# A nanobody against a clan AA aspartic protease

The starting design is a nanobody (VHH) that sits against the β-strands of a clan AA aspartic protease, with CDR3 reaching a neighbouring helix. All structures and binding effects here are computed rather than measured.

Target: MRTLITGKVVDFVPTFGAHMDGKCLILNEEGDFEITVDTGFNGGIAIPLEMMDKMDMEFFGYDTFTLATGDIVELPMFMGKVILDDYESKTWFIPGDSLLGMSFLSTVGSILCFDFENETVELRR

Starting design: EVQVVESGGGLVQPGGSLRLSCAASGFTYSPGRLIWAWYRQAPGNQHERVAIIDNSGFTHYPDSVKGRFTISRDNAKNTGYLQMNSLKSEDTAVYYCARIYIDIARLDYTEYWGQGTQVTVSS

The two are predicted to dock like this:
Amino acid sequence: MRTLITGKVVDFVPTFGAHMDGKCLILNEEGDFEITVDTGFNGGIAIPLEMMDKMDMEFFGYDTFTLATGDIVELPMFMGKVILDDYESKTWFIPGDSLLGMSFLSTVGSILCFDFENETVELRR
Amino acid sequence: EVQVVESGGGLVQPGGSLRLSCAASGFTYSPGRLIWAWYRQAPGNQHERVAIIDNSGFTHYPDSVKGRFTISRDNAKNTGYLQMNSLKSEDTAVYYCARIYIDIARLDYTEYWGQGTQVTVSS
């Protein structure tokens, strides 16, 4: 069991750092922006459309998604690449707020550990 | 076994039209996300996606063919189509259809390709 990435819990919101490198999304403890773990989001990764334009992605049409609010929306789906530590994965991207979804987290990791005392979050494999 | 077979290619003069067809069979998937795409490959080039249509009927085309190519499908017959109008010599390529299964939960997709059909645009 090893830690893939470590993030922070800020005001009970678990986040990781993120940035773009070579048209891929990079997840780490620190980055150019924060991306939030959303256990109510069953998809891959959501990021603003502006950021998706900087990525090397392939469009696969629209699908229906249920947001954390319970709202049902139709959003475009893209396949893109994510790098964390020495691990590389392809995942589905949709436009939206910067979120890590459960399909992504459960595919790349085995344990998502929230430490509220130390205000850290870890994805472990 | 899944099979995907293209037809309708041939020789045509610039400005002409062709309609490609794609028949898919052997799918045993429960209701899932299946989409159609068309790709082309000219000698010495990589595959280029020229059209995609999702299950809801949304379509997308690259700028090189937008306005000239139209993808459609007949879900009852499990058949996809590519209508190609105003053909140019640059459109000469082997055209492939793909039936694509989208697997959101596994963060993956599976493409089932045909053998290709030659389209030649020449005077």
């Amino acid at each position: 069991m090893r830690t893939l990435i470590t993030g922070k819990v800020v005001d009970f919101v678990p986040t990781f750092g993120a940035h773009m490198d070579g048209k891929c999304l990079i997840l780490n403890e620190e980055g150019d922006f924060e991306i939030t773990v959303d256990t109510g989001f069953n998809g891959g990764i959501a990021i603003p459309l502006e950021m998706m334009d900087k990525m090397d992605m392939e469009f696969f049409g629209y699908d229906t998604f249920t947001l954390a609010t319970g709202d049902i929306v139709e959003l475009p789906m893209f396949m893109g690449k994510v790098i964390l530590d020495d691990y590389e994965s392809k995942t589905w991207f949709i436009p939206g707020d910067s979120l890590l979804g459960m399909s992504f987290l459960s595919t790349v990791g085995s344990i998502l550990c929230f430490d509220f005392e130390n205000e850290t979050v870890e994805l472990r494999r | 076994e899944v099979q995907v077979v293209e037809s309708g290619g041939g020789l045509v003069q610039p400005g002409g039209s062709l309609r490609l067809s794609c028949a898919a069979s052997g799918f045993t998937y429960s209701p899932g996300r299946l989409i159609w795409a068309w790709y082309r490959q000219a000698p010495g080039n990589q595959h280029e996606r020229v059209a995609i249509i999702d299950n809801s009927g949304f379509t997308h085309y690259p700028d090189s063919v937008k306005g000239r190519f139209t993808i459609s499908r007949d879900n009852a017959k499990n058949t996809g189509y590519l209508q190609m109008n105003s053909l140019k010599s640059e459109d000469t390529a082997v055209y492939y259809c793909a039936r694509i299964y989208i697997d959101i939960a596994r963060l993956d997709y599976t493409e089932y390709w045909g053998q290709g059909t030659q389209v030649t645009v020449s005077s």

Numbering runs sequentially along each chain, without an antibody scheme. The binder's CDR1 and CDR2 line the target strand from F59 to D63, flanked by salt bridges from binder R49 and R33 to target E58 and D63, respectively. CDR3 covers a hydrophobic patch formed by target F60, M77, M79 and W92. Each step mutates the baseline, meaning the best design so far.

## CDR3 and the surface around target W92

Step 1 makes I102V in CDR3, where the isoleucine rests against target F60 and W92. The variant is predicted to bind less tightly than the baseline, so I102 stays. No reliable pose emerges, though valine, one carbon smaller, may fill the space beside these rings less well.

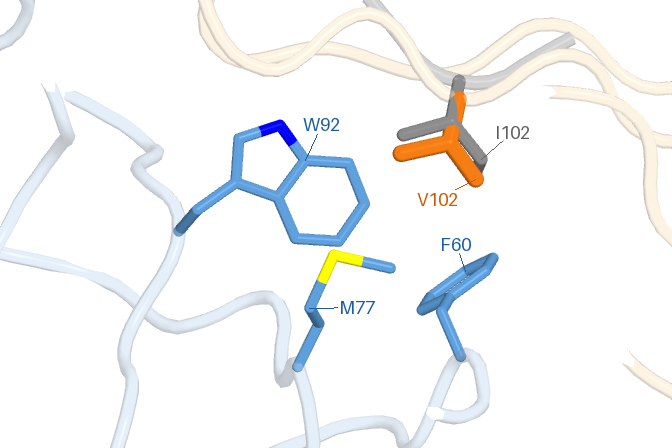
Binder I102V, with the old side chain gray, the new one orange, and target F60, M77 and W92 blue. Only one of the repeated predictions is pictured each time, with dashes for its possible hydrogen bonds; the text goes by what most predictions agree on, which may be fewer bonds.

Step 2, L107N, replaces a CDR3 leucine lying between target strand residue T91 and helix residues S103, F104 and T107. The modelled interaction benefits, and this becomes the baseline. Asparagine gives up the helix contacts but still touches target T91 and now hydrogen-bonds to it. The site seems to reward a polar partner for the strand.

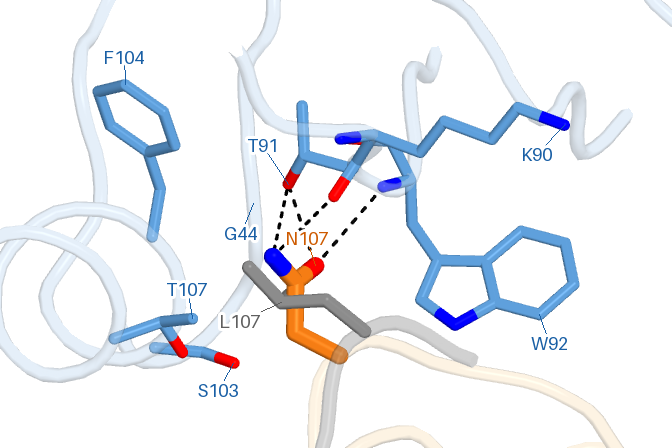
Binder L107N beside target T91, W92, S103, F104 and T107.

Step 3 pairs I104L with D108V in CDR3. Binder I104 touches target M77 and W92, while the backbones of binder I104 and D108 hydrogen-bond to target S103 and W92, respectively. Introduce both mutations and predicted binding declines, so neither is kept. Leucine retains the packing, but both hydrogen bonds go and valine finds no lasting partner. The salt bridges to target E58 and D63 also disappear, despite new contacts along that strand, suggesting that the whole binder shifts.

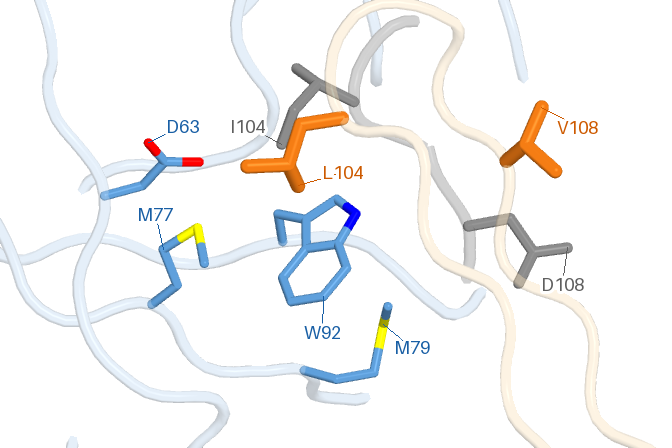
Binder I104L and D108V with target D63, M77, M79 and W92.

Step 4, Y109I, changes the CDR3 tyrosine that lies against target F60, M79 and W92. Computed affinity falls steeply, and Y109 stays. The variant cannot be placed with confidence. A short, branched side chain probably cannot span this patch as an aromatic ring does.

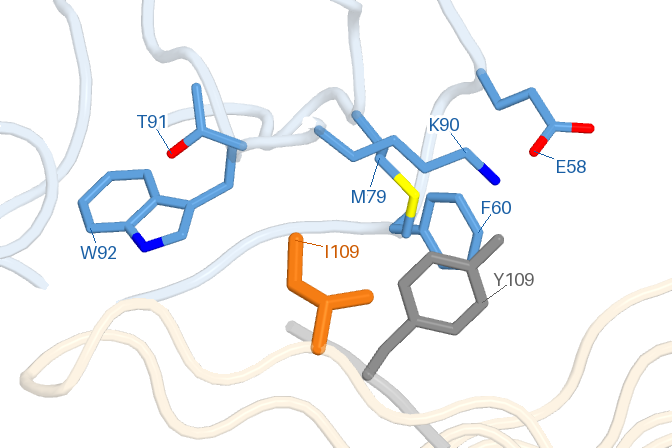
Binder Y109I near target F60, M79 and W92.

Step 5 combines I35S, at a CDR1 residue touching target F60, with N107P, at the hydrogen-bond partner of target T91. The variant is predicted to be a far worse binder and is dropped. Its pose is uncertain. Serine offers less hydrophobic surface and proline restricts the loop, so either could be responsible.

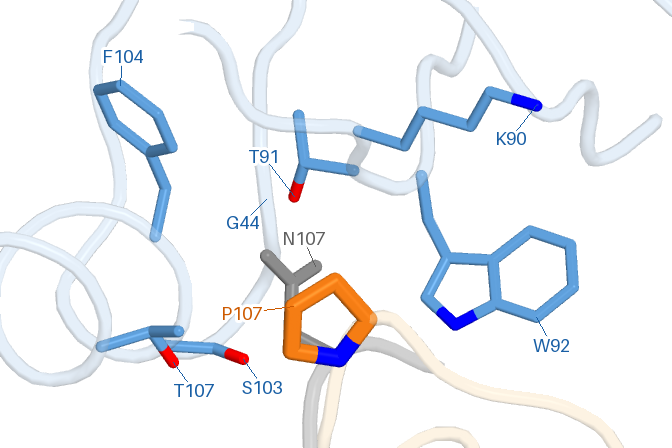
Binder N107P among target T91, W92, S103 and F104.

Step 6 tries I104W and D108M, where the isoleucine meets target M77, W92 and S103, and the aspartate's backbone bonds to target W92. The prediction puts the pair about level with the baseline, which is retained. Tryptophan spreads across target F41, G43, F65, M77, W92 and I94, while methionine only grazes target M79 and W92. The added packing may be offset by the lost backbone hydrogen bonds.

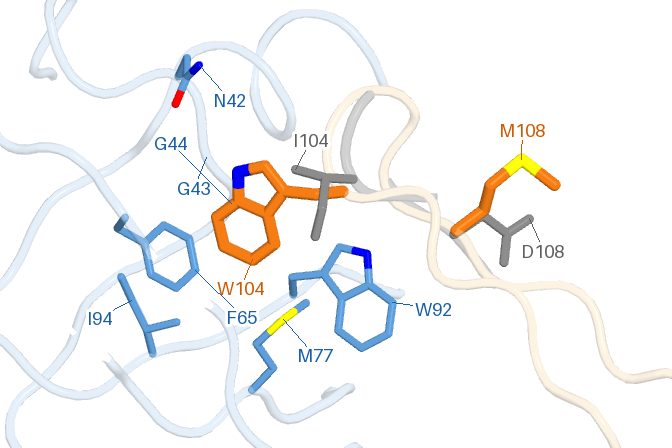
Binder I104W and D108M with target G43, F65, M77, W92 and I94.

Step 7 makes N107L and Y109A, changing the asparagine bonded to target T91 and the ring on target F60, M79 and W92. The modelled complex is far weaker, and the baseline stands. No dependable pose is found. Since this variant differs from the starting design only by Y109A, the missing ring is the likely reason it fails to settle.

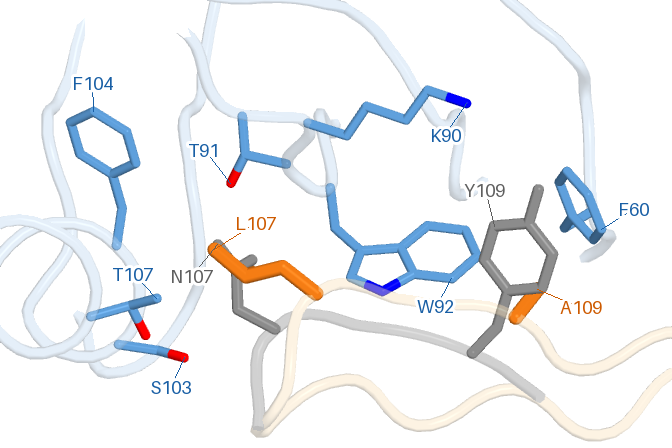
Binder N107L and Y109A with target F60, T91, W92 and F104.

Step 8 introduces I104H and R106Y in CDR3. The isoleucine sits on target M77 and W92, whereas the arginine only brushes target T107. The predicted interaction suffers badly, and both are discarded. There is no trustworthy structure to inspect. Polar histidine may suit the hydrophobic patch poorly, but its effect cannot be separated from the tyrosine's.

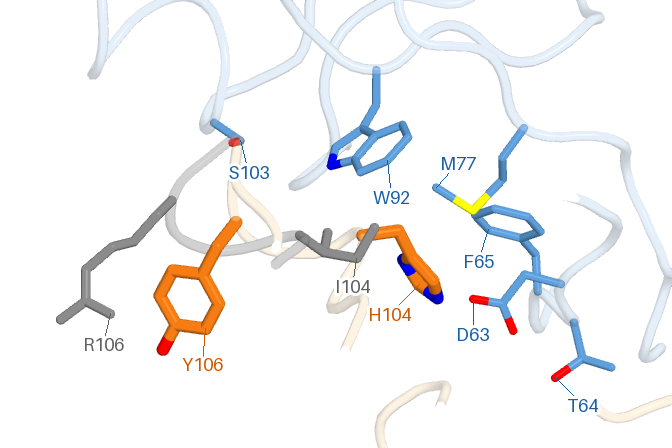
Binder I104H and R106Y near target F65, M77, W92 and S103.

## CDR2 along the target strand, CDR3 beside the helix

Step 9 joins D54P in CDR2 with N107Y. The aspartate touches target G61 and hydrogen-bonds to the backbone of target Y62; the asparagine bonds to target T91. Together the mutations bring a large decline in computed binding and are not kept. The pose is unresolved. Proline cannot reproduce aspartate's side-chain hydrogen bonding, and tyrosine may be too bulky beside the helix.

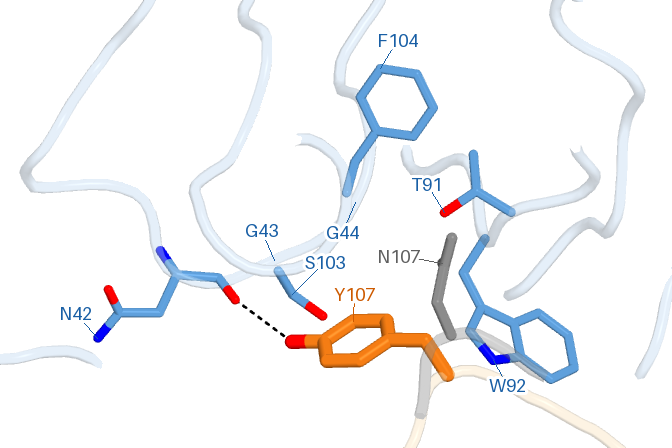
Binder N107Y with target G43, T91, W92 and F104.

Step 10 makes F58K in CDR2 along with N107Q. The phenylalanine leans on target F59 and Y62, and the asparagine engages only target T91. Predicted affinity climbs, and both mutations enter the baseline. Lysine forms a salt bridge with target E74. Glutamine hydrogen-bonds to the backbone of target W92 and nestles among target T91, W92, S103, F104 and T107. Elsewhere, binder N55 gains a hydrogen bond to target D63, while binder I102 leaves target F60. Glutamine's extra methylene seems to combine leucine's reach with asparagine's polarity, although either mutation could account for the gain.

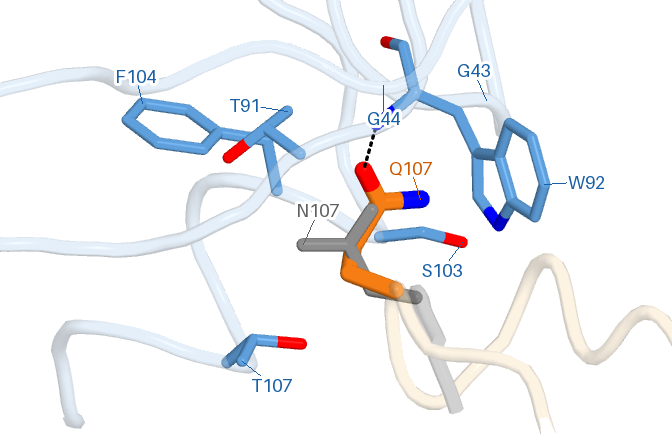
Binder N107Q among target T91, W92, S103, F104 and T107.

Step 11, Q107G, removes that side chain from between the target's W92 strand and helix. The variant is expected to be a far worse binder, so Q107 stays. No convincing pose results. Glycine probably leaves the site empty and makes the loop more flexible.

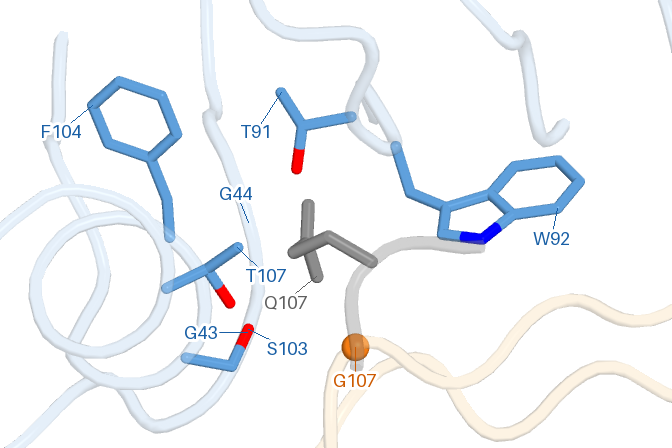
Binder Q107G beside target T91, W92, S103, F104 and T107.

Step 12, D103P, alters a CDR3 residue whose backbone hydrogen-bonds to target W92. The prediction is a much poorer binder, and D103 stays. The variant's placement is uncertain. Proline lacks an amide hydrogen and restricts backbone angles, so it may distort the loop.

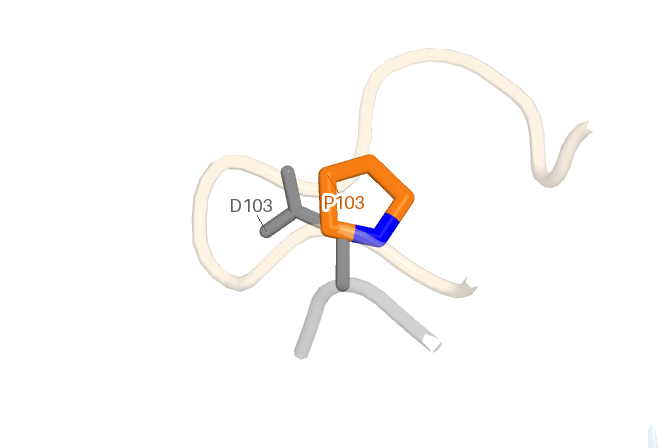
Binder D103P, with no target residue close enough to be drawn.

Step 13, D54N, neutralizes the aspartate that lies against target G61 and Y62 and bonds to the latter's backbone. The modelled complex holds less tightly, and D54 stays. Asparagine keeps the hydrogen bond but loses the packing, while binder N55 parts from target D63 and binder H60 from target Y62. The carboxylate may help hold CDR2 in shape.

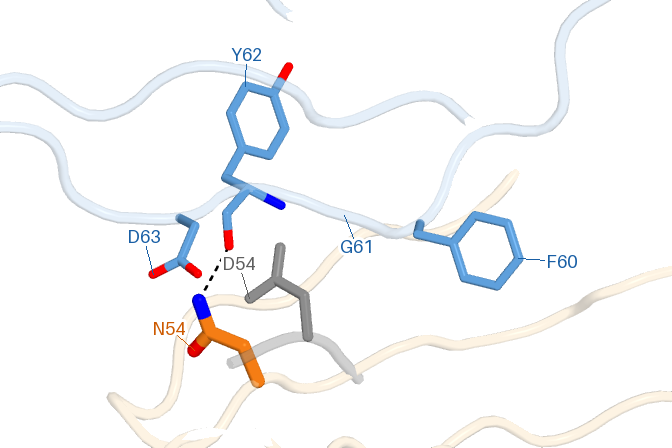
Binder D54N along target F60, G61, Y62 and D63.

Step 14, I52Y, changes a CDR2 residue that touches only target F60. The computed interaction benefits, and Y52 joins the baseline. Tyrosine covers target F60 and G61 and hydrogen-bonds to the backbone of target F59 and G61. Binder S56 also gains a backbone-to-backbone hydrogen bond with target Y62. Target E58 loses a hydrogen bond from binder Y109 but is relieved of the nearby like charge of binder E111. Tyrosine plausibly fits because target G61, having no side chain, leaves the strand open to a ring and its hydroxyl.

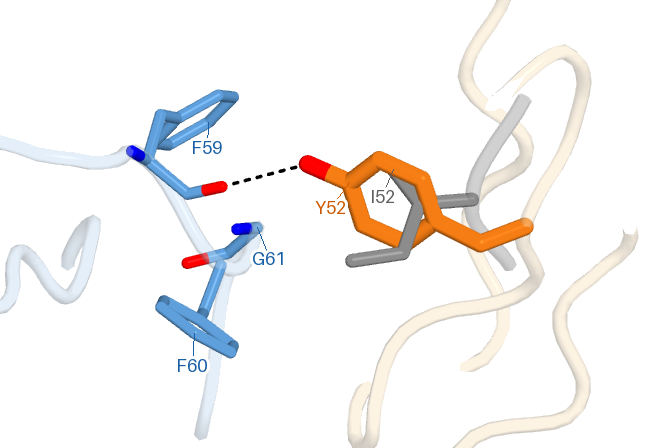
Binder I52Y against target F59, F60 and G61.

Step 15 combines K58E and D103E. The lysine touches target Y62 and pairs with target E74, while the aspartate now only skims target W92. Predicted binding declines sharply, and the baseline stands. Binder E58 puts a negative charge near target E74, and binder E103 remains marginal. Binder Y52 and S56 lose hydrogen bonds to the target strand, and binder Q107 loses its packing against target W92. Repulsion is the likeliest explanation, though K58E is not tested alone.

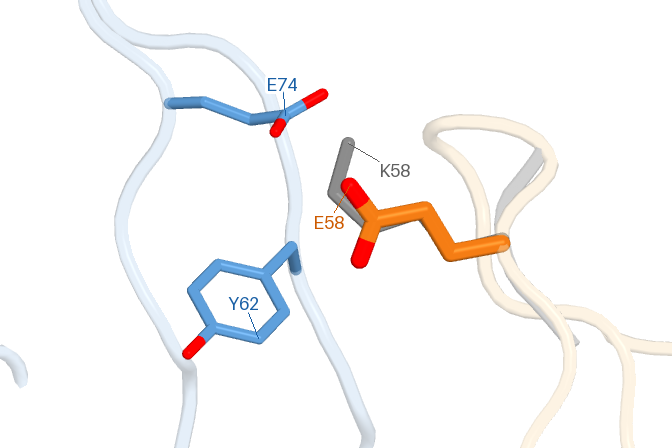
Binder K58E with target Y62 and E74.

## The whole interface

The best design carries I52Y, F58K and L107Q relative to the start. It is predicted to bind far better than the starting design, with moderate confidence in the modelled interface.

Best design: EVQVVESGGGLVQPGGSLRLSCAASGFTYSPGRLIWAWYRQAPGNQHERVAYIDNSGKTHYPDSVKGRFTISRDNAKNTGYLQMNSLKSEDTAVYYCARIYIDIARQDYTEYWGQGTQVTVSS

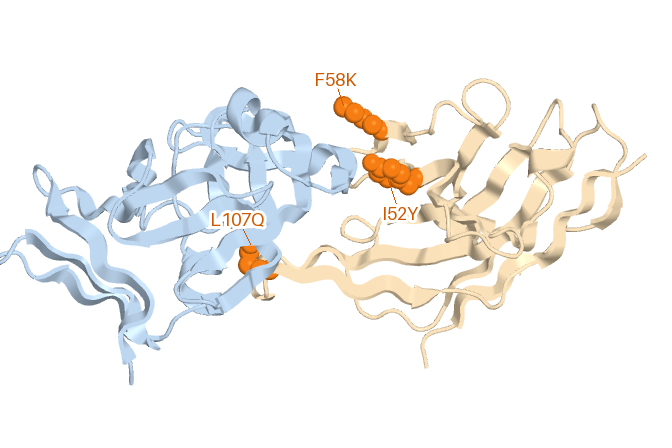
The final complex, with the target pale blue, the binder pale orange and the side chains that differ from the start as orange spheres.

Along the target strand from E58 to D63, the predictions favor backbone hydrogen bonding and complementary charge. That means tyrosine at binder position 52, aspartate at 54 and probably lysine at 58, facing target E74. Binder R33 and R49 supply flanking salt bridges, though neither is varied here.

Around target F60 and W92, they favor hydrophobic cover: isoleucine at binder position 102, an aromatic ring at 109 and, less certainly, nonpolar side chains at 35 and 104. Binder position 107 does best with an amide, and glutamine reaches both strand and helix.

The predictions argue against trimming binder positions 102 or 109, neutralizing 54, or placing proline at 103 or glycine at 107. Paired mutations also caution against an acid facing target E74 and proline in other contacting loop positions.